Antibody substitutions against a Haloechinothrix DUF732 protein

The target is a DUF732 domain-containing protein from Haloechinothrix: MRKSGLLPVLVLAAAVSACGSDSAQDQWADELAEAGIEVNEGLTFEDMFERAEVYCDFEDKDTVAQLAEQMLSDEQESSLTAPGQDPAEAAEVYADATWEHICGSGE

The starting Fv, with heavy (HC) and light (LC) chains each numbered sequentially: VH: EVKLEESGGGLVQPGGSMKLSCVASGFFFRFQGMNWVRQSPEKGLEWVAEIGDVFKGGGTHYAESVKGRFTISRDDSKSSVYLQMNNLRPEDTGIYYCTRGFHHILDYWGQGTLVTVSA VL: DIVLTQSPASLAVSLGQRATISCRASESVLSNNINYMNWFQQKPGQPPKLLIYSASKRFSGVPARFSGSGSGTDFSLNIHPMEEDDIAMYFCQQSNEYPFTFGGGTKLEIK

Co-folded model of the target and the binder:
């Protein structure tokens, strides 16, 4: 057996910024990220938050979850994915976060 | 508030060409699909063309009756969608509406622009 | 193409009564547990206005007296109670497959 050199790889901890992450956008993004929802390359959670505002024209959260499940299941969709997650479960988190942080703030 | 304003309609002879424009405001245009739908007394409401948003790569779809003659396009920097119509026929006569698509739901419509194809 | 057949073509309803408009699709519009059937209202000189999406969901600002029902191939729009403001043409529309298609329309009047 040849012994490969062990390089001490210092895994950079995710940068812990000193932040007041109390904005609706930040809370929305954090909840999605915890559920394993990822933004595709070239996009930001800010872009996706702005797109999600359209869902507030729809009358209920269950509809948002149905449409979001379709989005998260679509292999040709180039905005949001939920790799390794159940799309229906991820869609419920998406709908909950959208309703609470985007649509609910406009009571 | 969502606003869609069509322009470019008018009278044209059979075999002619015309370009319709639609200017959008009140939403993030590059995140929405756009459609053209026409209406005539003879055929009623008829979907004509769709162009996808940035997430769909601006992909296009056409009704069979216009394929090869009409081209839908968009300019996201101008919040505008266009319909280039070539080799026009009398049956292309109608009011042309620009509509916004979200999950293929045509939620907001412009006032329409009249296209008359007549000898 | 999915053909949508609306009935009746014309309907007169007394104020305060129920109007029911039917739409039958030649093929199912149900995909992934969503019915891709929508309903539009059009008043003279105006564009169509979205009322109902996904068979039964009211769009923003649509009064609760409008309701939709059905699944697969058979759909209905209900208006109850009928009001003078509801005099219009009504269209069903499917977006389950290209080309997207519309019903022929139903003219709703006060009796």
């Amino acid at each position: 057996m040849r012994k490969s050199g062990l390089l001490p790889v210092l895994v950079l901890a995710a940068a812990v910024s000193a932040c007041g992450s109390d904005s609706a956008q930040d809370q929305w993004a954090d909840e999605l990220a915890e559920a394993g929802i990822e933004v595709n390359e070239g996009l930001t959670f800010e872009d996706m938050f702005e797109r999600a505002e359209v869902y507030c024209d729809f009358e209920d959260k269950d509809t948002v979850a149905q449409l979001a499940e379709q989005m998260l299941s679509d292999e040709q969709e180039s905005s949001l994915t939920a790799p390794g997650q159940d799309p229906a479960e991820a869609a419920e988190v998406y709908a909950d976060a959208t309703w609470e942080h985007i649509c609910g703030s406009g009571e | 508030e969502v606003k869609l304003e069509e322009s470019g309609g008018g009278l044209v002879q059979p075999g002619g060409s015309m370009k319709l424009s639609c200017v959008a405001s009140g939403f993030f245009f590059r995140f929405q699909g756009m459609n053209w739908v026409r209406q005539s007394p003879e055929k009623g409401l008829e979907w004509v063309a769709e162009i996808g948003d940035v997430f769909k790569g601006g992909g296009t779809h056409y009704a069979e009756s216009v394929k090869g003659r009409f081209t839908i396009s968009r300019d996201d920097s101008k919040s505008s969608v266009y319909l280039q119509m070539n080799n026009l026929r009398p049956e292309d006569t109608g009011i042309y509406y620009c509509t916004r698509g979200f999950h293929h739901i045509l939620d907001y419509w412009g006032q329409g622009t009249l296209v008359t194809v007549s000898a | 193409d999915i053909v949508l057949t609306q009935s009746p073509a014309s309907l007169a309803v007394s104020l305060g009564q129920r109007a029911t408009i039917s739409c039958r699709a030649s093929e199912s519009v149900l995909s992934n547990n969503i019915n891709y059937m929508n309903w539009f209202q059009q008043k003279p000189g105006q564009p169509p206005k979205l009322l109902i999406y996904s068979a039964s969901k009211r769009f923003s600002g649509v009064p609760a007296r409008f309701s939709g029902s059905g699944s697969g191939t058979d759909f209905s729009l209900n208006i109850h109670p009928m009001e003078e403001d509801d005099i219009a043409m009504y269209f069903c529309q499917q977006s389950n497959e290209y080309p997207f298609t519309f019903g022929g329309g139903t003219k709703l009047e006060i009796k």

All structures here, and all verdicts on whether binding rises, falls or holds, are computed rather than measured.

1. HC G52L leaves the antibody about as likely to bind, by the model. Neither glycine nor leucine makes a steady target contact from this CDR-H2 position. LC Arg58 gains a backbone hydrogen bond to target Glu59, but the starting design remains the running best.

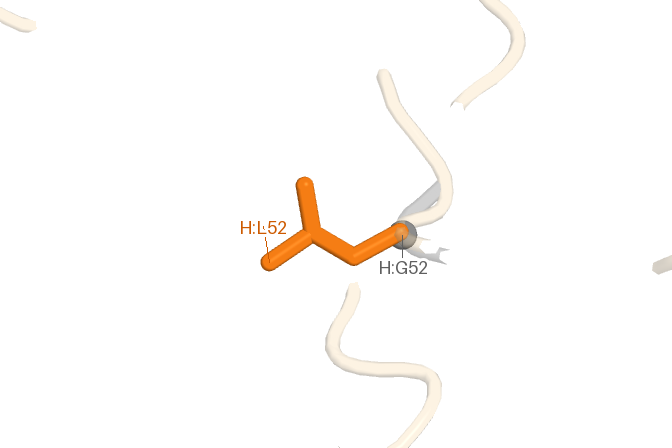
HC G52L is shown with the old residue gray and the new orange; target residues, blue in close-ups, are too distant to appear. Each close-up shows one of several predicted models, with close polar atoms joined by dashes; the text counts only contacts that most of the models share.

2. With HC F55Q, R100V and I105V together, the model rates binding less likely. Originally, HC Phe55 rests against target Leu43, Met48, Arg51 and Ser79, HC Arg100 forms a salt bridge with target Asp57, and HC Ile105 meets target Phe58. The variant cannot be placed reliably, so its contacts are unknown, and no single substitution can be blamed.

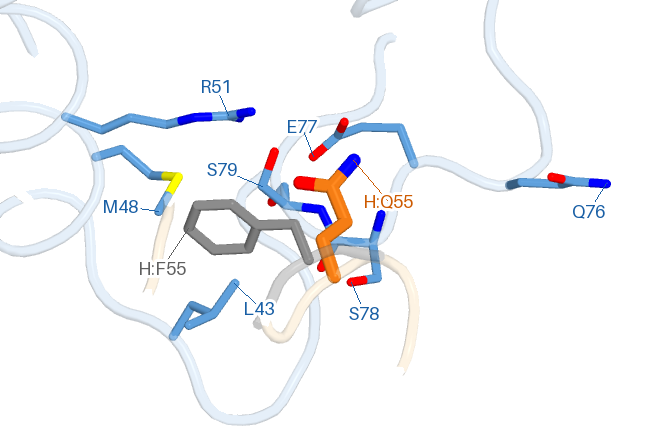
HC F55Q is overlaid on the earlier pose, near target Leu43, Met48, Arg51 and Ser79.

3. HC F55A makes little difference to the modelled likelihood of binding and is not kept. Alanine gives up the ring's packing in CDR-H2 but gains a backbone hydrogen bond to target Ser78, which may compensate. An aromatic side chain appears dispensable here.

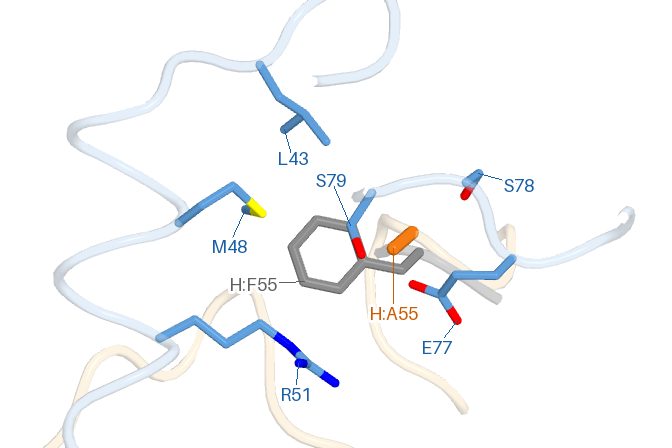
HC F55A is shown with target Leu43, Met48, Arg51, Glu77, Ser78 and Ser79.

4. HC Q32V is far more likely to bind, by the model, and becomes the running best. In CDR-H1, glutamine only grazes target Val54, whereas valine packs against it. Matching this nonpolar helix residue with a nonpolar partner probably explains the gain. Elsewhere, LC Tyr53 adds a hydrogen bond to target Thr63, and HC Asp53 loses its salt bridge with target Arg51.

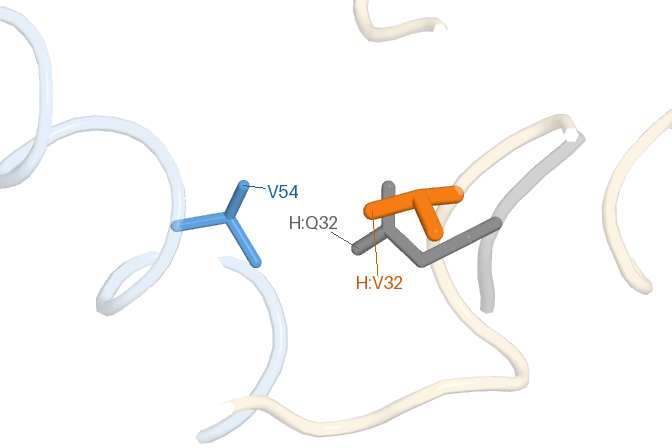
HC Q32V is shown beside target Val54.

5. Combining HC F102S, HC D107E and LC K57R makes predicted binding less likely. In CDR-H3, serine loses the phenylalanine's contacts with target Val54, Tyr55 and Phe58, while HC Glu107 settles against that Phe58. LC Arg57 lies against target Gln66, giving up lysine's salt bridge to target Asp60. Either loss could matter, and the trial does not separate them.

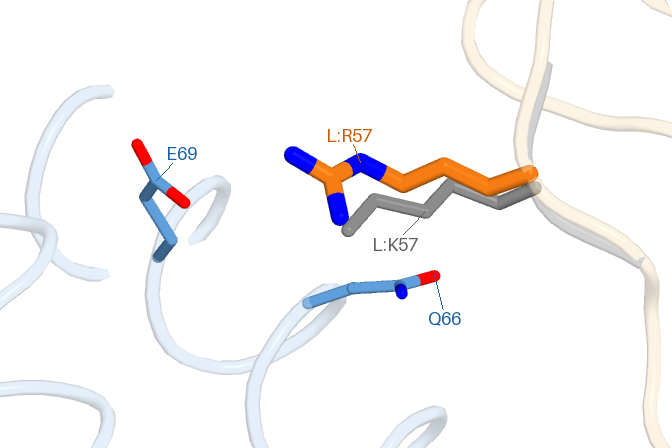
LC K57R is shown near target Gln66 and Glu69, with the old binder overlaid on the new pose.

6. After LC N33F, the model finds binding about equally likely, and the running best stands. The CDR-L1 asparagine only brushes target Gln66, and phenylalanine finds no lasting partner. Added nonpolar surface seems to offer little when nothing lies against it.

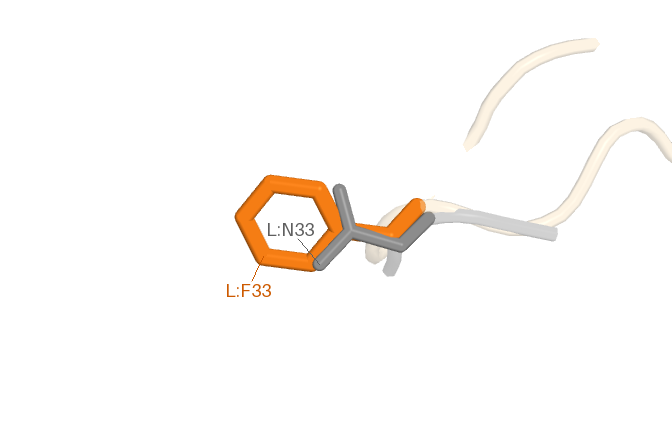
LC N33F is shown with no target residue close enough to draw.

7. HC H103D is far less likely to bind, by the model. The CDR-H3 histidine hydrogen-bonds to target Tyr55 and packs against both it and target Leu67. Aspartate trades these contacts for a salt bridge with target Arg51 and approaches the like charge of target Glu77. Lost packing and repulsion plausibly outweigh the new bridge, and LC contacts with target Gln66 and Glu59 also disappear.

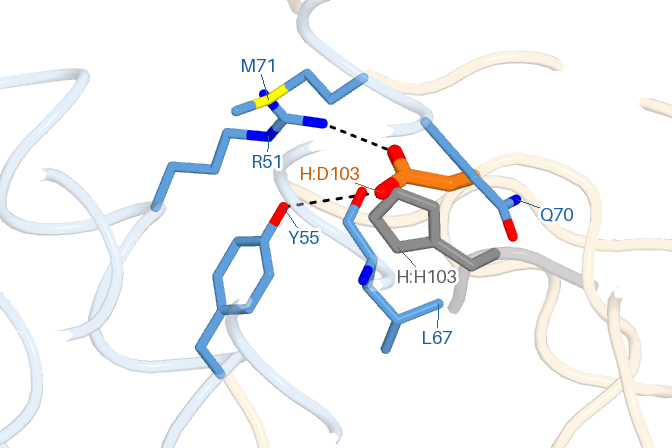
HC H103D is shown among target Arg51, Tyr55, Leu67, Gln70 and Met71.

8. LC I34R makes binding more likely in the model and joins the running best. The CDR-L1 isoleucine rests on target Gln66 and Gln70. Arginine lies along target Gln66 and Leu67 and hydrogen-bonds to Gln70, so its long stem and polar tip may suit this partly polar stretch of helix.

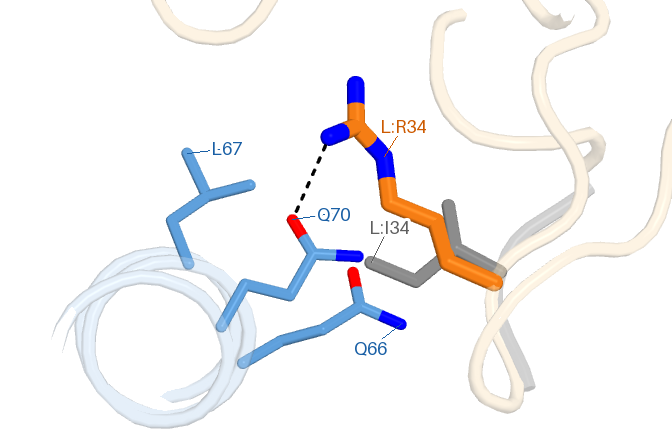
LC I34R is shown with target Gln66, Leu67 and Gln70.

9. LC N96L leaves the predicted chance of binding much the same and is dropped. Neither side chain engages the target steadily from CDR-L3. Elsewhere, HC Phe28 picks up target Glu53, while LC Arg34 loses its packing against target Gln66.

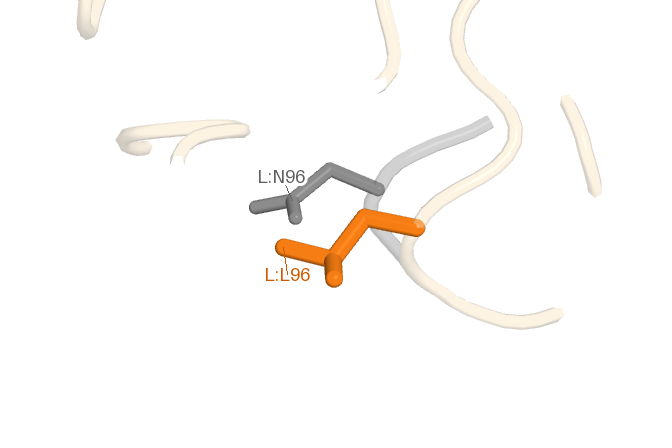
LC N96L is shown with no target residue within drawing range.

10. With HC V32D, the design is far less likely to bind, by the model. Aspartate abandons target Val54 for a salt bridge with target Arg51, and nearby HC Arg30 loses its bridges to target Asp47 and Glu50. Valine outperforms both glutamine and aspartate, suggesting that this position needs nonpolar packing.

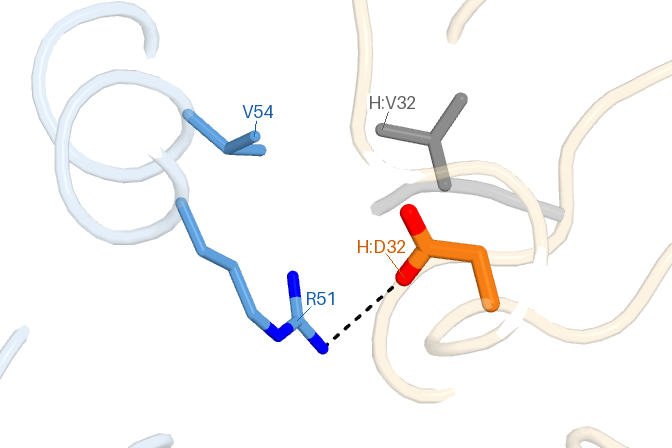
HC V32D is shown beside target Arg51 and Val54.

11. HC F28P, HC F55L and the reversion LC R34I together are more likely to bind, by the model, and all enter the running best. HC Pro28 keeps the contact with target Glu50 and adds Val54. HC Leu55 retains phenylalanine's packing partners and gains a backbone hydrogen bond to target Ser78, while HC Phe31 now reaches target Met48. LC Ile34 keeps only target Gln66. Since arginine was favored there in trial 8, the HC substitutions probably supply the gain, though neither is isolated.

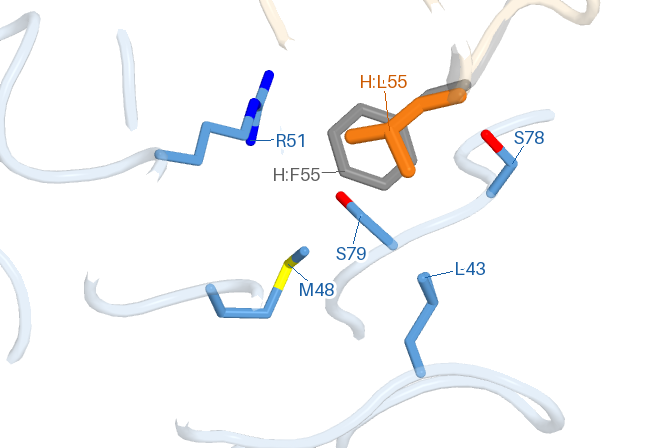
HC F55L is shown with target Leu43, Met48, Arg51, Ser78 and Ser79.

12. HC R30Y, L55I and F102M jointly make modelled binding far less likely. Tyrosine loses arginine's salt bridges to target Asp47 and Glu50. Isoleucine retains target Leu43 and Ser79 but loses Met48, Arg51 and the bond to Ser78, whereas methionine keeps phenylalanine's partners. The contacts point toward the first two substitutions, without establishing either as the cause.

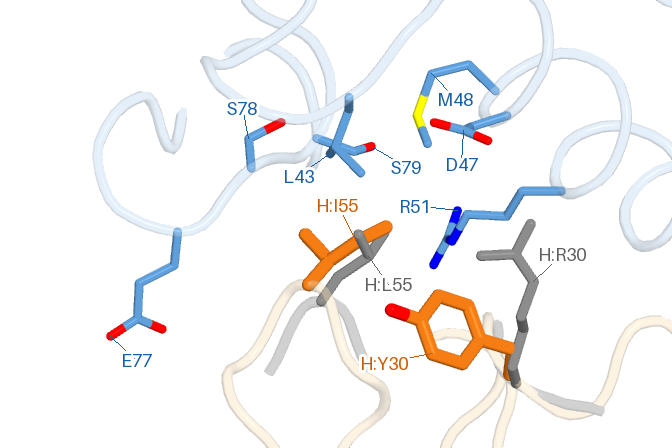
HC L55I and R30Y are shown with target residues including Leu43, Asp47, Met48, Arg51 and Ser79.

13. A variant carrying HC F31W, LC I34L and LC Y36P is about as likely to bind, by the model, and is not retained. Tryptophan keeps target Asp47, Met48, Glu50 and Arg51, adding Leu43 and a hydrogen bond to Glu50. However, LC Leu34 only skims the target, LC Pro36 loses tyrosine's hydrogen bond to target Gln70, and HC Leu55 releases target Met48 and Ser78. Gains and losses may cancel.

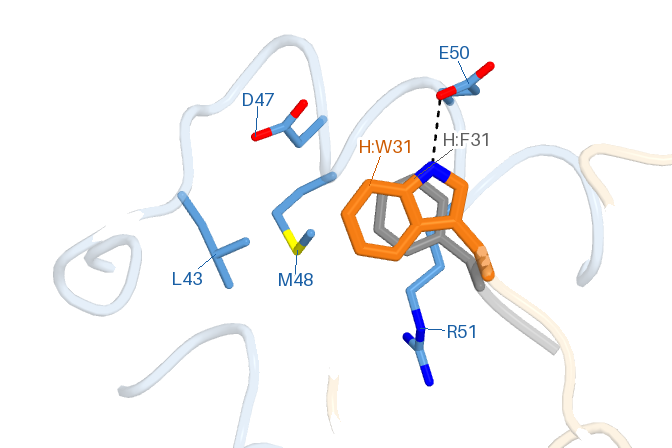
HC F31W is shown among target Leu43, Asp47, Met48, Glu50 and Arg51.

14. HC L55K renders binding far less likely in the model. Of leucine's partners, lysine keeps only target Arg51, bringing two positive charges together. Because alanine is tolerated here in trial 3, repulsion, perhaps with the lost bond to target Ser78, is a likelier explanation than lost packing alone.

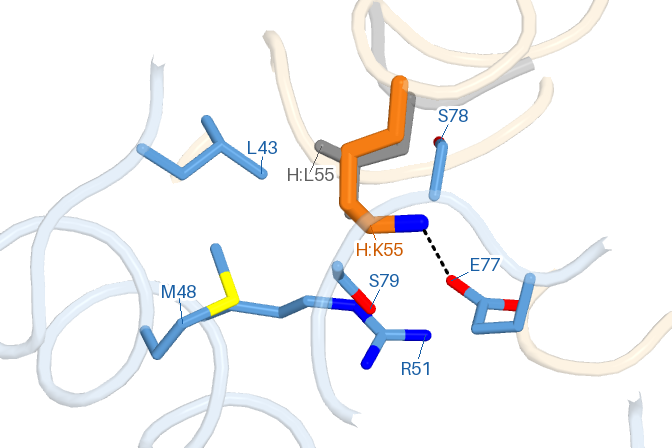
HC L55K is shown with target Leu43, Met48, Arg51, Glu77, Ser78 and Ser79.

15. For HC H104Q, the computed likelihood of binding hardly moves, and histidine stays. It has no steady target contact, and glutamine only just reaches target Gln70. HC Tyr108 also gains contact with target Asp57, without evident benefit.

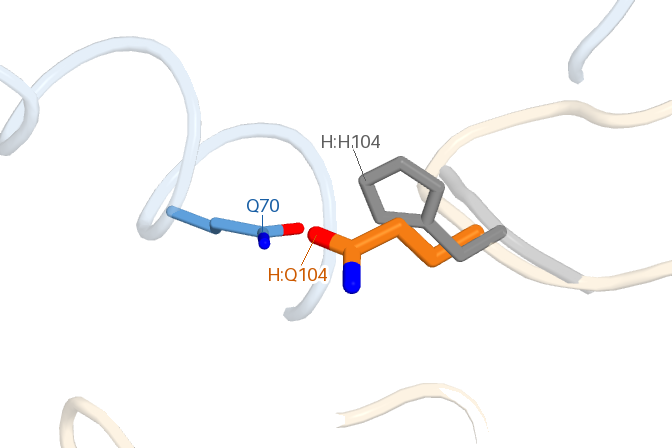
HC H104Q is shown near target Gln70.

16. HC K56R is about as likely to bind as the running best, by the model, and is not adopted. The CDR-H2 lysine lightly touches target Asp74, Glu77 and Ser78, while arginine forms a salt bridge with that Glu77. The contacts do not explain why this brings no gain.

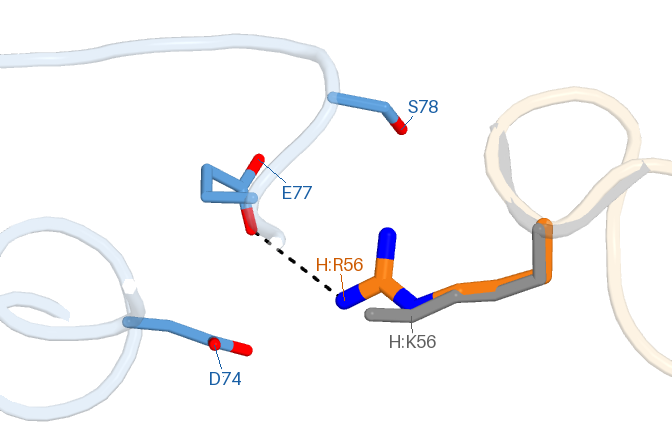
HC K56R is shown beside target Asp74, Glu77 and Ser78.

17. With HC R100L, the model finds the antibody far less likely to bind. Leucine loses the CDR-H3 salt bridge to target Asp57 and makes no steady contact in return. HC Asp107 now sits near that same acid, so arginine may both attract the target and offset repulsion. A new bridge from HC Lys56 to target Glu77 does not rescue the variant.

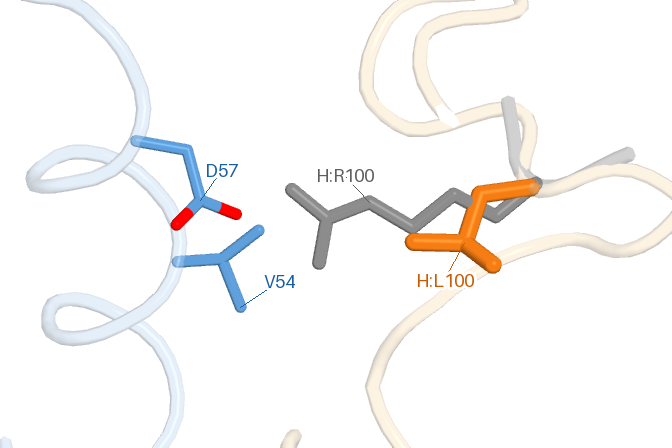
HC R100L is shown with target Val54 and Asp57.

The overall best design comes from trial 11. It differs from the start by HC F28P, Q32V and F55L and is far more likely to bind, by the model.

Its sequence: VH: EVKLEESGGGLVQPGGSMKLSCVASGFPFRFVGMNWVRQSPEKGLEWVAEIGDVLKGGGTHYAESVKGRFTISRDDSKSSVYLQMNNLRPEDTGIYYCTRGFHHILDYWGQGTLVTVSA VL: DIVLTQSPASLAVSLGQRATISCRASESVLSNNINYMNWFQQKPGQPPKLLIYSASKRFSGVPARFSGSGSGTDFSLNIHPMEEDDIAMYFCQQSNEYPFTFGGGTKLEIK

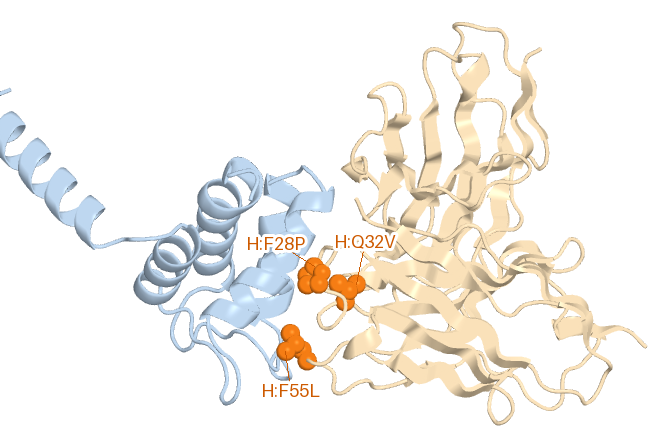
The whole final complex shows the target in pale blue, the binder in pale orange and the side chains that differ from the start as orange spheres.

The predictions favor a binder that covers the target's Val54, Tyr55 and Phe58 with largely nonpolar side chains and meets the neighboring acids with arginine. Single substitutions best support a small nonpolar residue at HC 32, histidine at HC 103 against target Tyr55 and Leu67, and arginine at HC 100 opposite target Asp57. Contacts and combined trials more tentatively support HC Arg30 opposite target Asp47 and Glu50, an aromatic residue at HC 31, and packing from HC Pro28, Phe102 and Ile105.

At HC 55, the predictions favor a nonpolar residue such as leucine, with room to vary its size. At LC 34, arginine is favored when tested alone, although the best design carries isoleucine. They argue against lysine at HC 55 beside target Arg51, against removing the charge at HC 100, and against aspartate at HC 32 or 103, where a salt bridge to target Arg51 comes at the expense of existing packing.